# Designing a minibinder for Cys-tRNA(Pro)/Cys-tRNA(Cys) deacylase

Target, a bacterial Cys-tRNA(Pro)/Cys-tRNA(Cys) deacylase: MTSTPGLKFLEKQGVAVTLHPYDYDPSADAVGLQAAEALGTDPALTLKTLMVEVDGKPACVVLPSDRQLSMKKVAAAFGGKSAAMMLPAKAEKLTGYRVGGISPFGQKKPVPTVMEESPLAAPKVWINAGARGLLLGIAPGDALRVLGAKAASVLA

Starting binder: MEEYIDRLIERIKRSDDFLDAAENSFELLREEAEARGKDEEEVQQLIQRLFERVMVAYQEYLEKQ

Modelled complex:
Amino acid sequence: MTSTPGLKFLEKQGVAVTLHPYDYDPSADAVGLQAAEALGTDPALTLKTLMVEVDGKPACVVLPSDRQLSMKKVAAAFGGKSAAMMLPAKAEKLTGYRVGGISPFGQKKPVPTVMEESPLAAPKVWINAGARGLLLGIAPGDALRVLGAKAASVLA
Amino acid sequence: MEEYIDRLIERIKRSDDFLDAAENSFELLREEAEARGKDEEEVQQLIQRLFERVMVAYQEYLEKQ
């Protein structure tokens, strides 16, 4: 079994997950969507993890891989005034993960997290496990609980 | 604006300092979009599109190191 900080974090929390490896292609035009295509999962339930800065403070947003963020809604979800995408090198340094394999779970420096609310009605979502080419399947309620995340509308 | 994003990506790929060029490109894209009359929501959508393209270029850059 591949061991990542995110999987160790979830194991310590006693959360049941399924593991879903796929062939990762770093040159794919839509990096966030390639996992859903490779695994045959619903893109609306196959989530990506984006690091942002809200009023200059780092934060994490989890959202469907086929959608984009509204930075206005992201700022509001964190109680801030403005939000921007975090650049890749800073995201890697902060989270301890490599881009293309960033998980919201087990990040080196935990930050406030919001999950987009639309996929949370489903019984299962897929989220990066903390390695390129590896998703985990998890009940959304378990993800919210262990991350201490709140659900909000953050899609464009 | 897609052609402008293409030019920004090519400029980043040719740069001696990938991360500095990428950071500057987001500001350049905002300025160009605003000059073309895009509102803030449109600007943010374009910035996210550029970000996706930068992520691809960044992974290729790292593999060449």

All structures and outcomes here are computed predictions, and none has been tested experimentally.

## Design 1: V56T/Y58F

Is V56T/Y58F a stronger binder than the reference, meaning the best design so far (here, the starting binder)?

Prediction: No, weaker. Both mutations sit in binder helix 3, where Thr56 adds a hydroxyl and Phe58 removes one. Neither this design nor the reference docks reliably, so contacts cannot explain the drop.

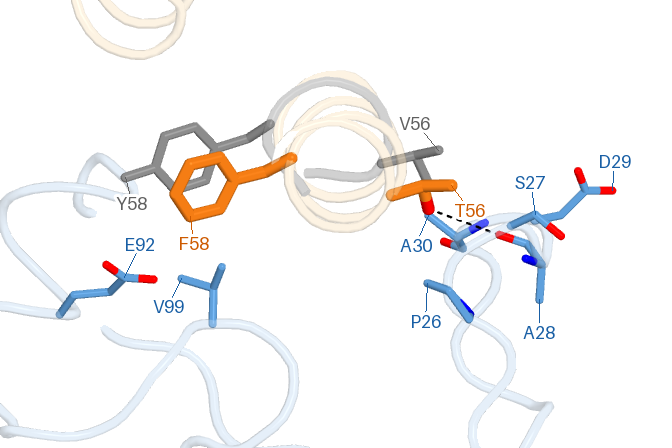
V56T/Y58F near target Ala28, Glu92 and Val99, with old side chains gray, new ones orange and target residues blue. These views use one predicted model apiece and draw its polar contacts as dashes; the text goes by what most predictions agree on, which may be fewer bonds.

## Design 2: E23Q/E60G

Does E23Q/E60G gain or lose affinity for the target?

Prediction: It loses affinity. The binder gives up negative charge in helices 2 and 3, and glycine tends to destabilize helices. The binding mode stays uncertain, as does the cause.

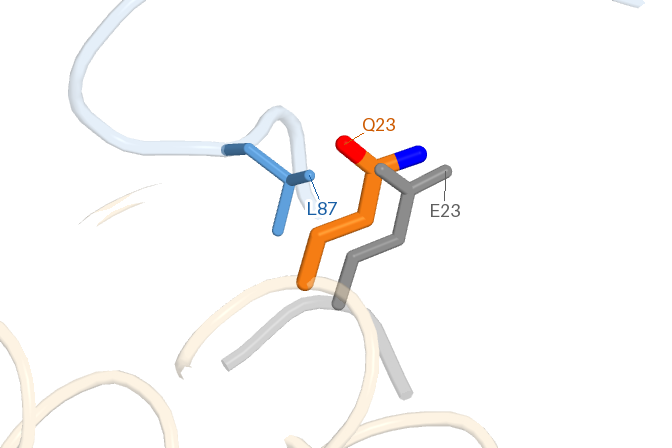
E23Q near target Leu87.

## Design 3: Q45H/E60K

Is Q45H/E60K bad news for binding?

Prediction: No, it is roughly neutral. A pose does emerge, in which binder His45 in helix 3 rests against target Gln68 and hydrogen-bonds to it, while binder Lys60 finds no lasting partner. The starting binder remains the reference.

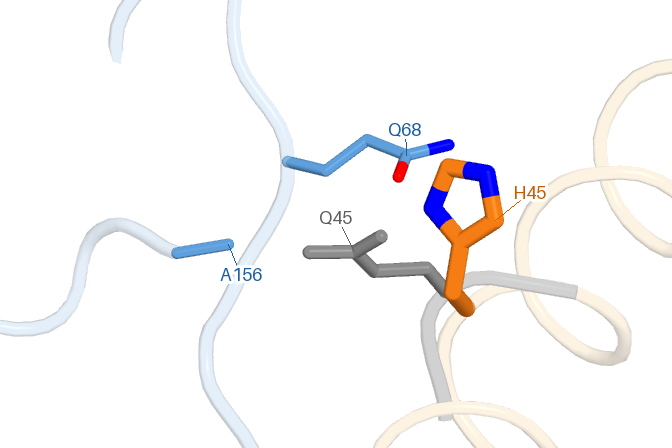
Q45H near target Gln68 and Ala156.

## Design 4: Q45K/F51Y

If the budget covers only designs that improve binding, does Q45K/F51Y qualify?

Prediction: It does not; binding goes down. Binder helix 3 gains a positive charge and an aromatic hydroxyl, but there is no dependable pose from which to read a reason.

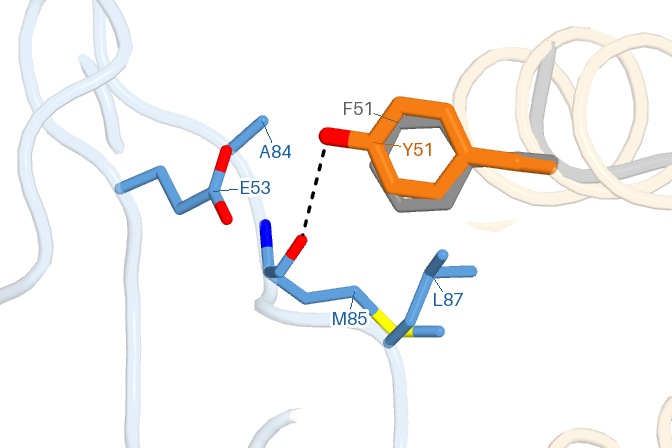
F51Y near target Ala84, Met85 and Leu87, with the old binder laid onto the new pose.

## Design 5: Q45M/F51Y

Is Q45M/F51Y a good or a bad idea for binding?

Prediction: A good idea; affinity rises. Where the reference has no settled pose, binder Met45 now lies against target Gln68 and Ala156. Binder Tyr51 covers target Met85, Leu87 and Pro88, a nonpolar patch suited to a ring, and hydrogen-bonds to the target's Met86 backbone.

Only position 45 differs from design 4, so methionine appears to suit this spot better than charged lysine. The tyrosine's own contribution is not isolated. This design becomes the reference, with both mutations carried forward.

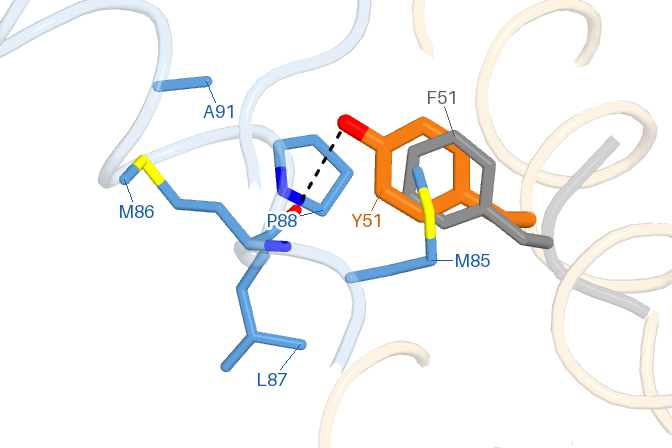
F51Y near target Met85, Met86, Leu87 and Pro88.

## Design 6: Q48E

Would Q48E be a step backward for this binder?

Prediction: Yes, binding worsens sharply. Binder Gln48, in helix 3, nestles among target Gln68, Leu69, Met71 and Met85 and hydrogen-bonds to the Leu69 backbone. With glutamate, the binder no longer docks reliably. Glutamate has nearly the same shape, but it lacks the amide's hydrogen-bond donor and would put a charge among largely nonpolar neighbors. Either could explain the loss.

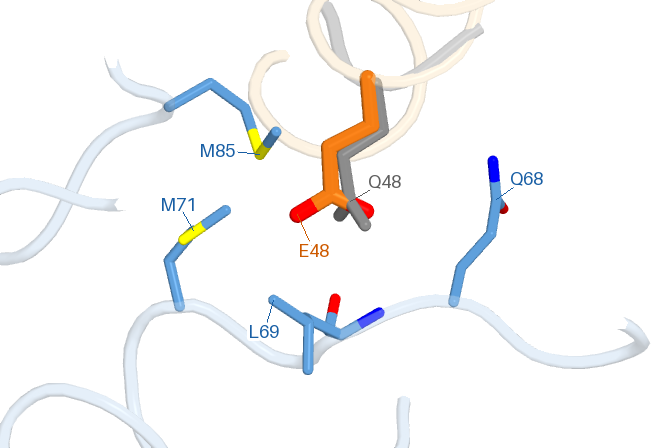
Q48E laid onto the earlier pose, near target Gln68, Leu69, Met71 and Met85.

## Design 7: F26K

Is F26K a stronger binder than the reference?

Prediction: No, much weaker. Binder Phe26 reaches from helix 2 to target Leu87, and the lysine design has no clear pose. A flexible, charged side chain is probably a poor substitute for a ring against leucine.

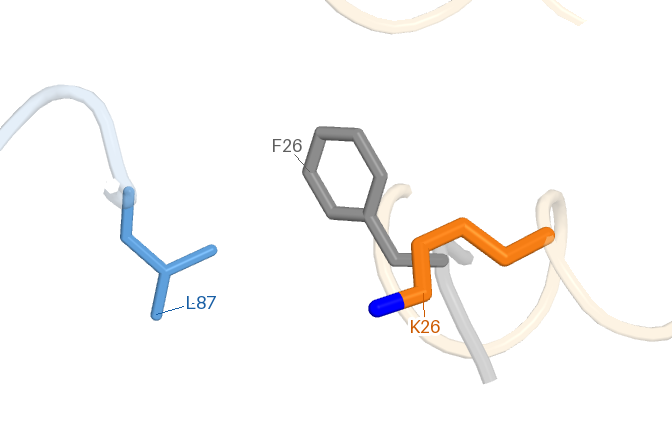
F26K near target Leu87.

## Design 8: Y58F

Does Y58F gain or lose affinity for the target?

Prediction: It loses a great deal, and the pose becomes uncertain. Binder Tyr58 lies against target Pro88, Glu92 and Val99 and hydrogen-bonds to Glu92. Phenylalanine keeps the ring and drops only the hydroxyl, which suggests that this hydrogen bond matters.

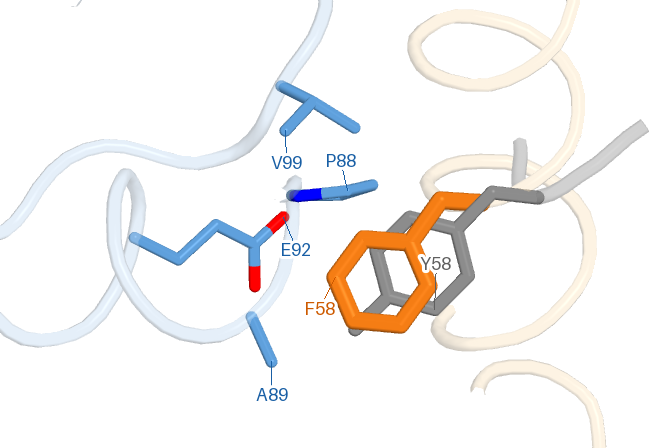
Y58F near target Pro88, Glu92 and Val99.

## Design 9: M45A

Is M45A bad news for binding?

Prediction: Yes, binding suffers badly. Binder Met45 touches target Gln68 and Ala156, and with alanine no convincing pose remains. A methyl group is probably too short to fill the space. Length alone seems insufficient, though, given lysine's result in design 4.

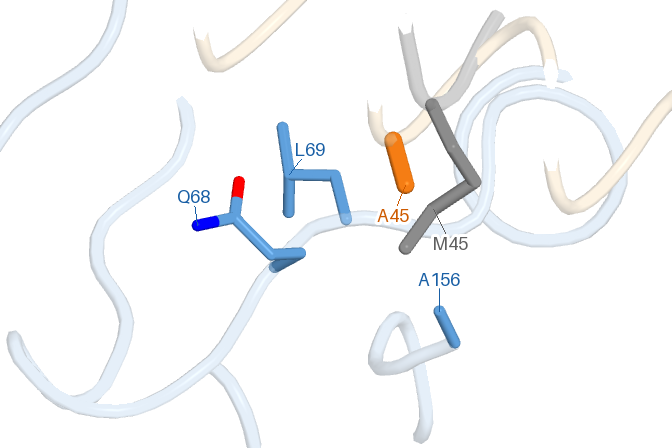
M45A near target Gln68, Leu69 and Ala156.

## Design 10: Y51R/E52L

Does Y51R/E52L earn a place among designs that improve binding?

Prediction: It does not; binding falls steeply and docking becomes unreliable. In the reference, binder Tyr51 covers target Met85, Leu87 and Pro88, while binder Glu52 forms a salt bridge with target Lys48. Arginine would bring charge to a nonpolar patch, and leucine cannot pair with lysine's charge. Either mutation could be responsible.

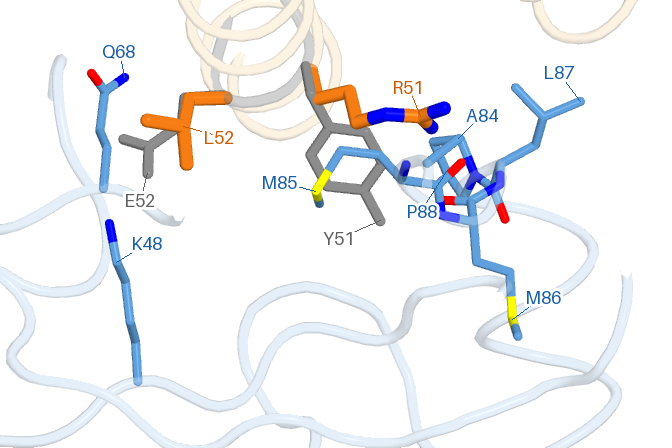
Y51R/E52L laid onto the earlier pose, near target Lys48, Met85, Leu87 and Pro88.

## Design 11: Q44T

Is Q44T a good or a bad idea for binding?

Prediction: A bad idea; binding drops sharply. Binder Gln44, in helix 3, leans on target Met71, whereas the threonine design finds no trustworthy pose. Threonine is shorter and branches near the backbone, so it may fail to reach the methionine or may sit poorly in the helix.

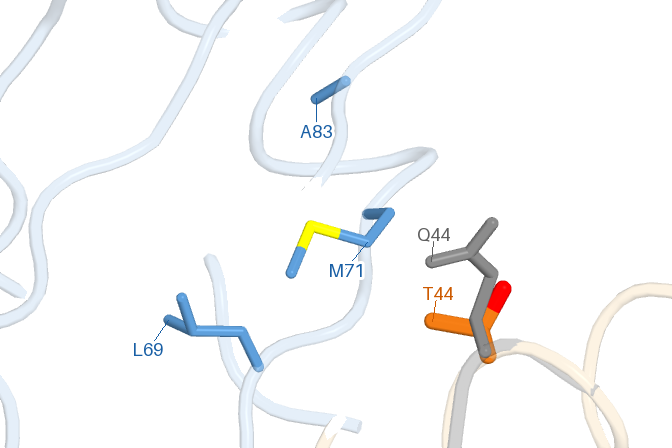
Q44T laid onto the earlier pose, near target Leu69, Met71 and Ala83.

## Design 12: E23D

Would E23D be a step backward for this binder?

Prediction: No, a large step forward. Binder Glu23, in helix 2, touches target Leu87. Asp23 keeps that contact and adds a hydrogen bond to the target's Ala89 backbone. The charge is unchanged, so the shorter side chain probably places the carboxylate better.

The rest of the interface shifts too. Binder Phe26 reaches target Pro88, binder Ile47 meets target Met85, and the binder's Met45 backbone hydrogen-bonds to target Gln68. Binder Tyr51 and Gln59 lose their hydrogen bonds to target Met86 and Tyr24, respectively, and binder Val56 leaves target Ser27. E23D is carried forward in the new reference.

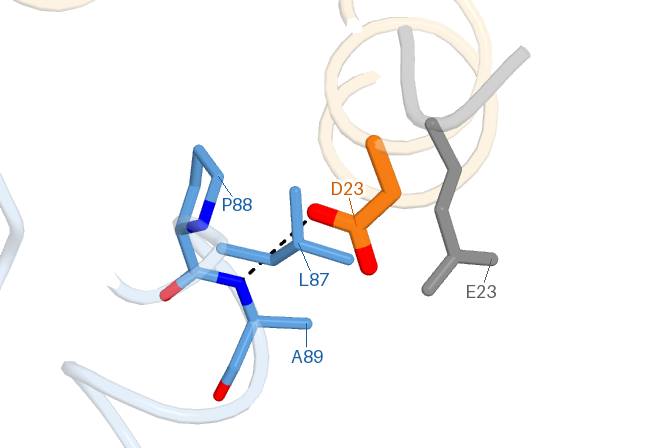
E23D near target Leu87, Pro88 and Ala89.

## Design 13: Q44R/M55R

Is Q44R/M55R a stronger binder than the reference?

Prediction: No, far weaker, with no reliable pose. In the reference, binder Gln44 touches target Met71, and binder Met55 in helix 3 rests on the target loop at Val99 and Gly100. Bulky, charged arginine may fit poorly against these uncharged surfaces, but the two mutations cannot be judged separately.

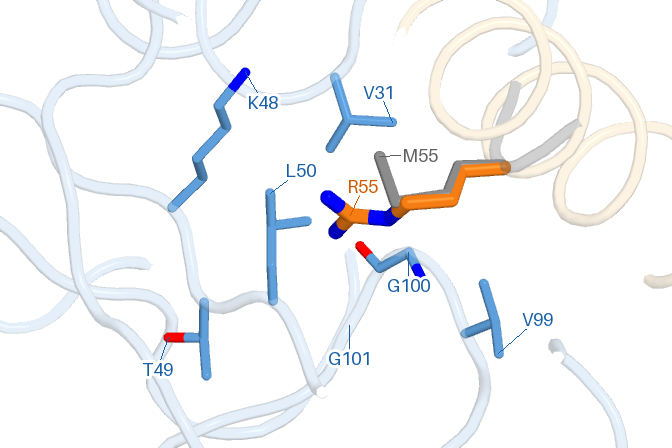
M55R laid onto the earlier pose, near target Val31, Lys48, Val99 and Gly100.

## Design 14: L19K/V56A

Does L19K/V56A gain or lose affinity for the target?

Prediction: It loses heavily. In binder helix 2, Lys19 keeps the contact that Leu19 makes with target Ala89 and adds a salt bridge to target Glu92. Binder Val56 sits against target Ala28, Asp29 and Ala30, but the smaller Ala56 only grazes target Pro26, Ala28 and Val31.

Binder Asp23 and Met45 also lose their hydrogen bonds, and binder Tyr51 leaves target Leu50. Whichever mutation is responsible, the new salt bridge does not appear to offset these losses.

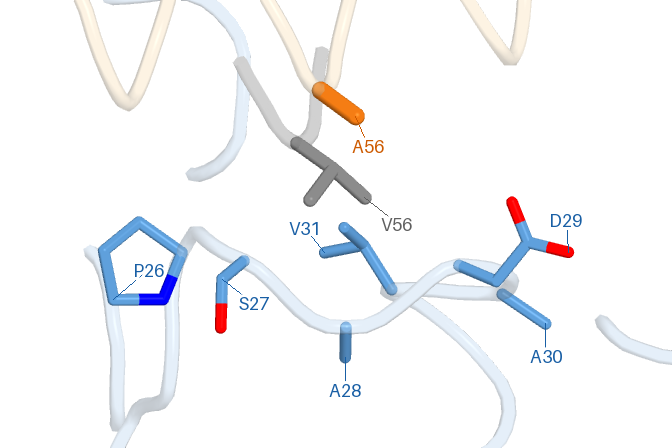
V56A near target Ala28, Asp29, Ala30 and Val31.

## Design 15: V54I/M55Q

Is V54I/M55Q bad news for binding?

Prediction: No, very good news; binding rises markedly. Binder Val54 only brushes target Pro88, and Ile54 has no persistent target contact. Binder Met55 touches target Val99 and Gly100, whereas Gln55 lies against Val31 and Gly100. Elsewhere, binder Ala22, Asp23 and Gln44 pick up target Pro88, Ala89 and Ala84, respectively. Binder Gln48 lets go of target Met71, and binder Val56 of target Ala30.

The gain may come from a better seating of both helices, though neither mutation can be credited alone. Both are carried forward in the new reference.

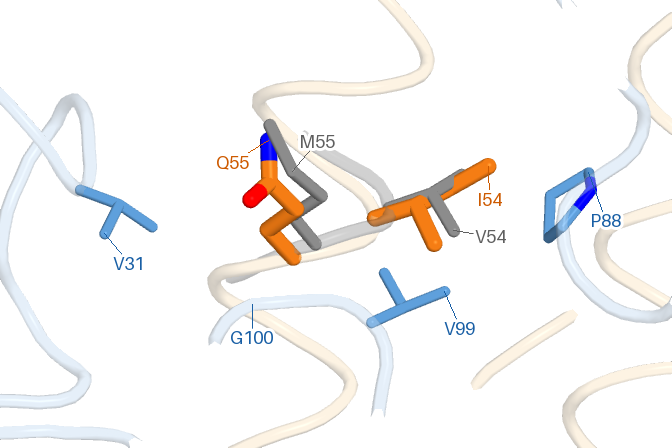
V54I/M55Q near target Val31, Pro88, Val99 and Gly100.

## Design 16: Q44F/Q48Y

On a budget reserved for improved binders, does Q44F/Q48Y qualify?

Prediction: It does not; binding goes far down and the pose is unresolved. In the reference, binder Gln44 touches target Met71 and Ala84 and hydrogen-bonds to the Met85 backbone, while binder Gln48 hydrogen-bonds to the target's Leu69 backbone. Aromatic rings may crowd these sites and are unlikely to reproduce the amides' bonds.

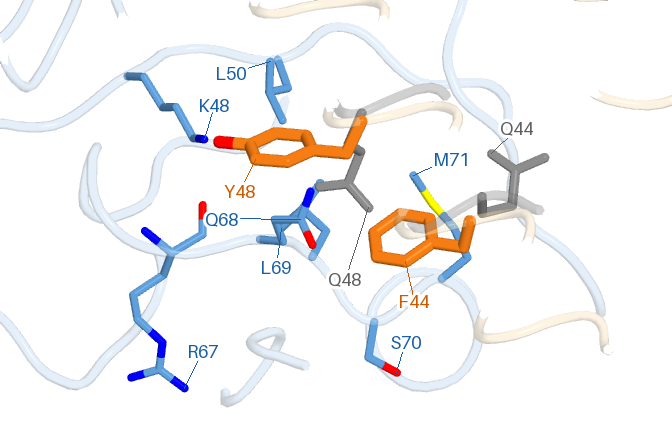
Q44F/Q48Y laid onto the earlier pose, near target Gln68, Leu69 and Met71.

## Design 17: R49H

Is R49H a good or a bad idea for binding?

Prediction: A bad idea; binding drops. Position 49 in binder helix 3 only skims target Gln68 with either side chain, so direct contact does not explain the result. The effect may be indirect. Binder Gln44 loses target Ala84 and its hydrogen bond to Met85, and binder Ala22 loses target Pro88, although binder Gln48 and Gln55 regain contact with target Met71 and Val99.

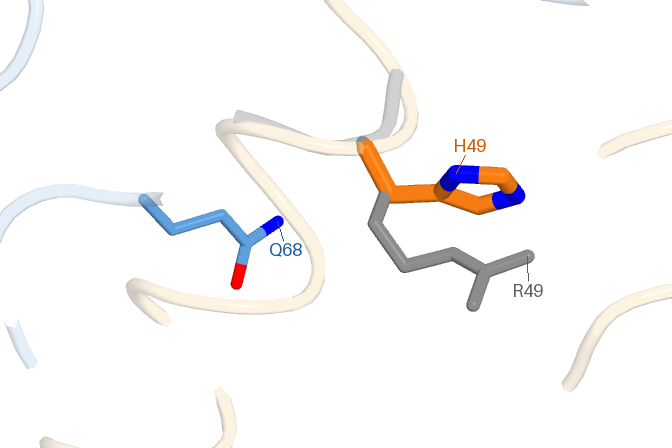
R49H near target Gln68.

## Design 18: D23E/Q48N

Would D23E/Q48N be a step backward for this binder?

Prediction: Yes, a large one, leaving no dependable pose. Binder Asp23 and Gln48 hydrogen-bond to the target backbone at Ala89 and Leu69. Each mutation keeps the functional group but changes its reach by one carbon. D23E undoes the favorable mutation of design 12, so the cost of Q48N itself is unknown.

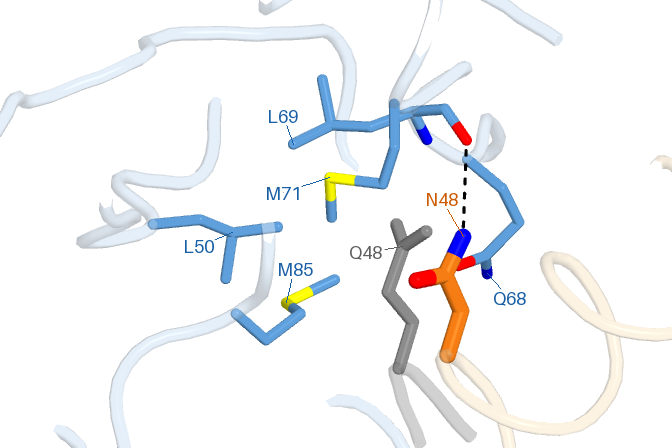
Q48N near target Gln68, Leu69, Met71 and Met85.

## Design 19: Q44N/Q48M

Is Q44N/Q48M a stronger binder than the reference?

Prediction: No, much weaker, and docking is uncertain. Binder Asn44 may be too short to reach the target's Met85 backbone as Gln44 does. Binder Met48 could suit the nonpolar target residues Leu69 and Met85, but it has no amide to replace the hydrogen bond from Gln48. Either loss could account for the result.

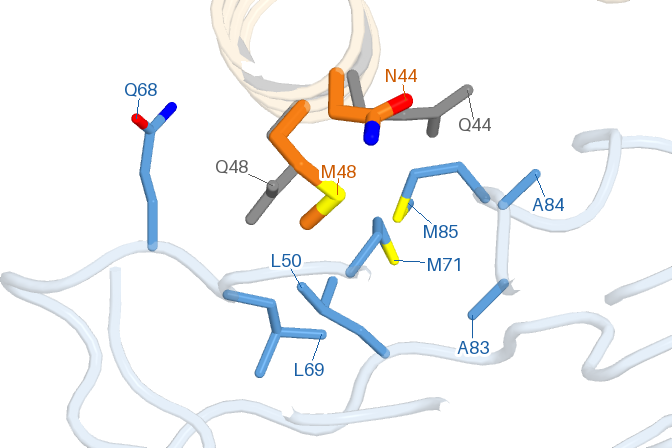
Q44N/Q48M laid onto the earlier pose, near target Leu69, Met71, Ala84 and Met85.

## The best design

Design 15 is the best overall and carries E23D/Q45M/F51Y/V54I/M55Q. It is predicted to bind far better than the starting binder, through a confidently modelled interface.

Final sequence: MEEYIDRLIERIKRSDDFLDAADNSFELLREEAEARGKDEEEVQMLIQRLYERIQVAYQEYLEKQ

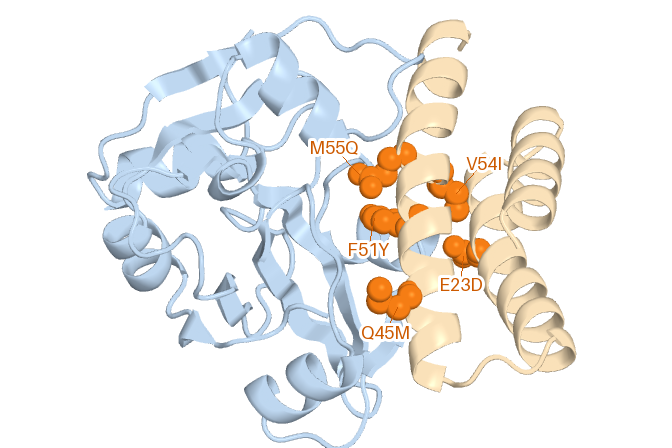
The final complex, with the target pale blue, the binder pale orange and side chains that differ from the start as orange spheres.

## What this target wants from a binder

The predictions favor polar side chains that reach the target's backbone: binder Asp23 to Ala89, Gln44 to Met85 and Gln48 to Leu69. They also favor tyrosine at binder position 58, whose hydroxyl can pair with target Glu92.

For packing, they favor an aromatic ring at binder position 26 against target Leu87 and Pro88, and a long, uncharged methionine at 45 against target Gln68 and Ala156. Binder Tyr51 covers target Leu50, Met85, Pro88 and Val99, binder Glu52 pairs with target Lys48, and binder Gln55, introduced with Ile54, meets target Val31 and Gly100. Support for these last residues comes only from paired mutations.

The predictions argue against charge at binder positions 26, 45 and 48, short side chains at 44 and 45, and removing the Tyr58 hydroxyl. Every design that replaces binder Gln44 or Gln48 is predicted to bind far worse. Even binder Arg49, which hardly meets the target, fares better than histidine in its place.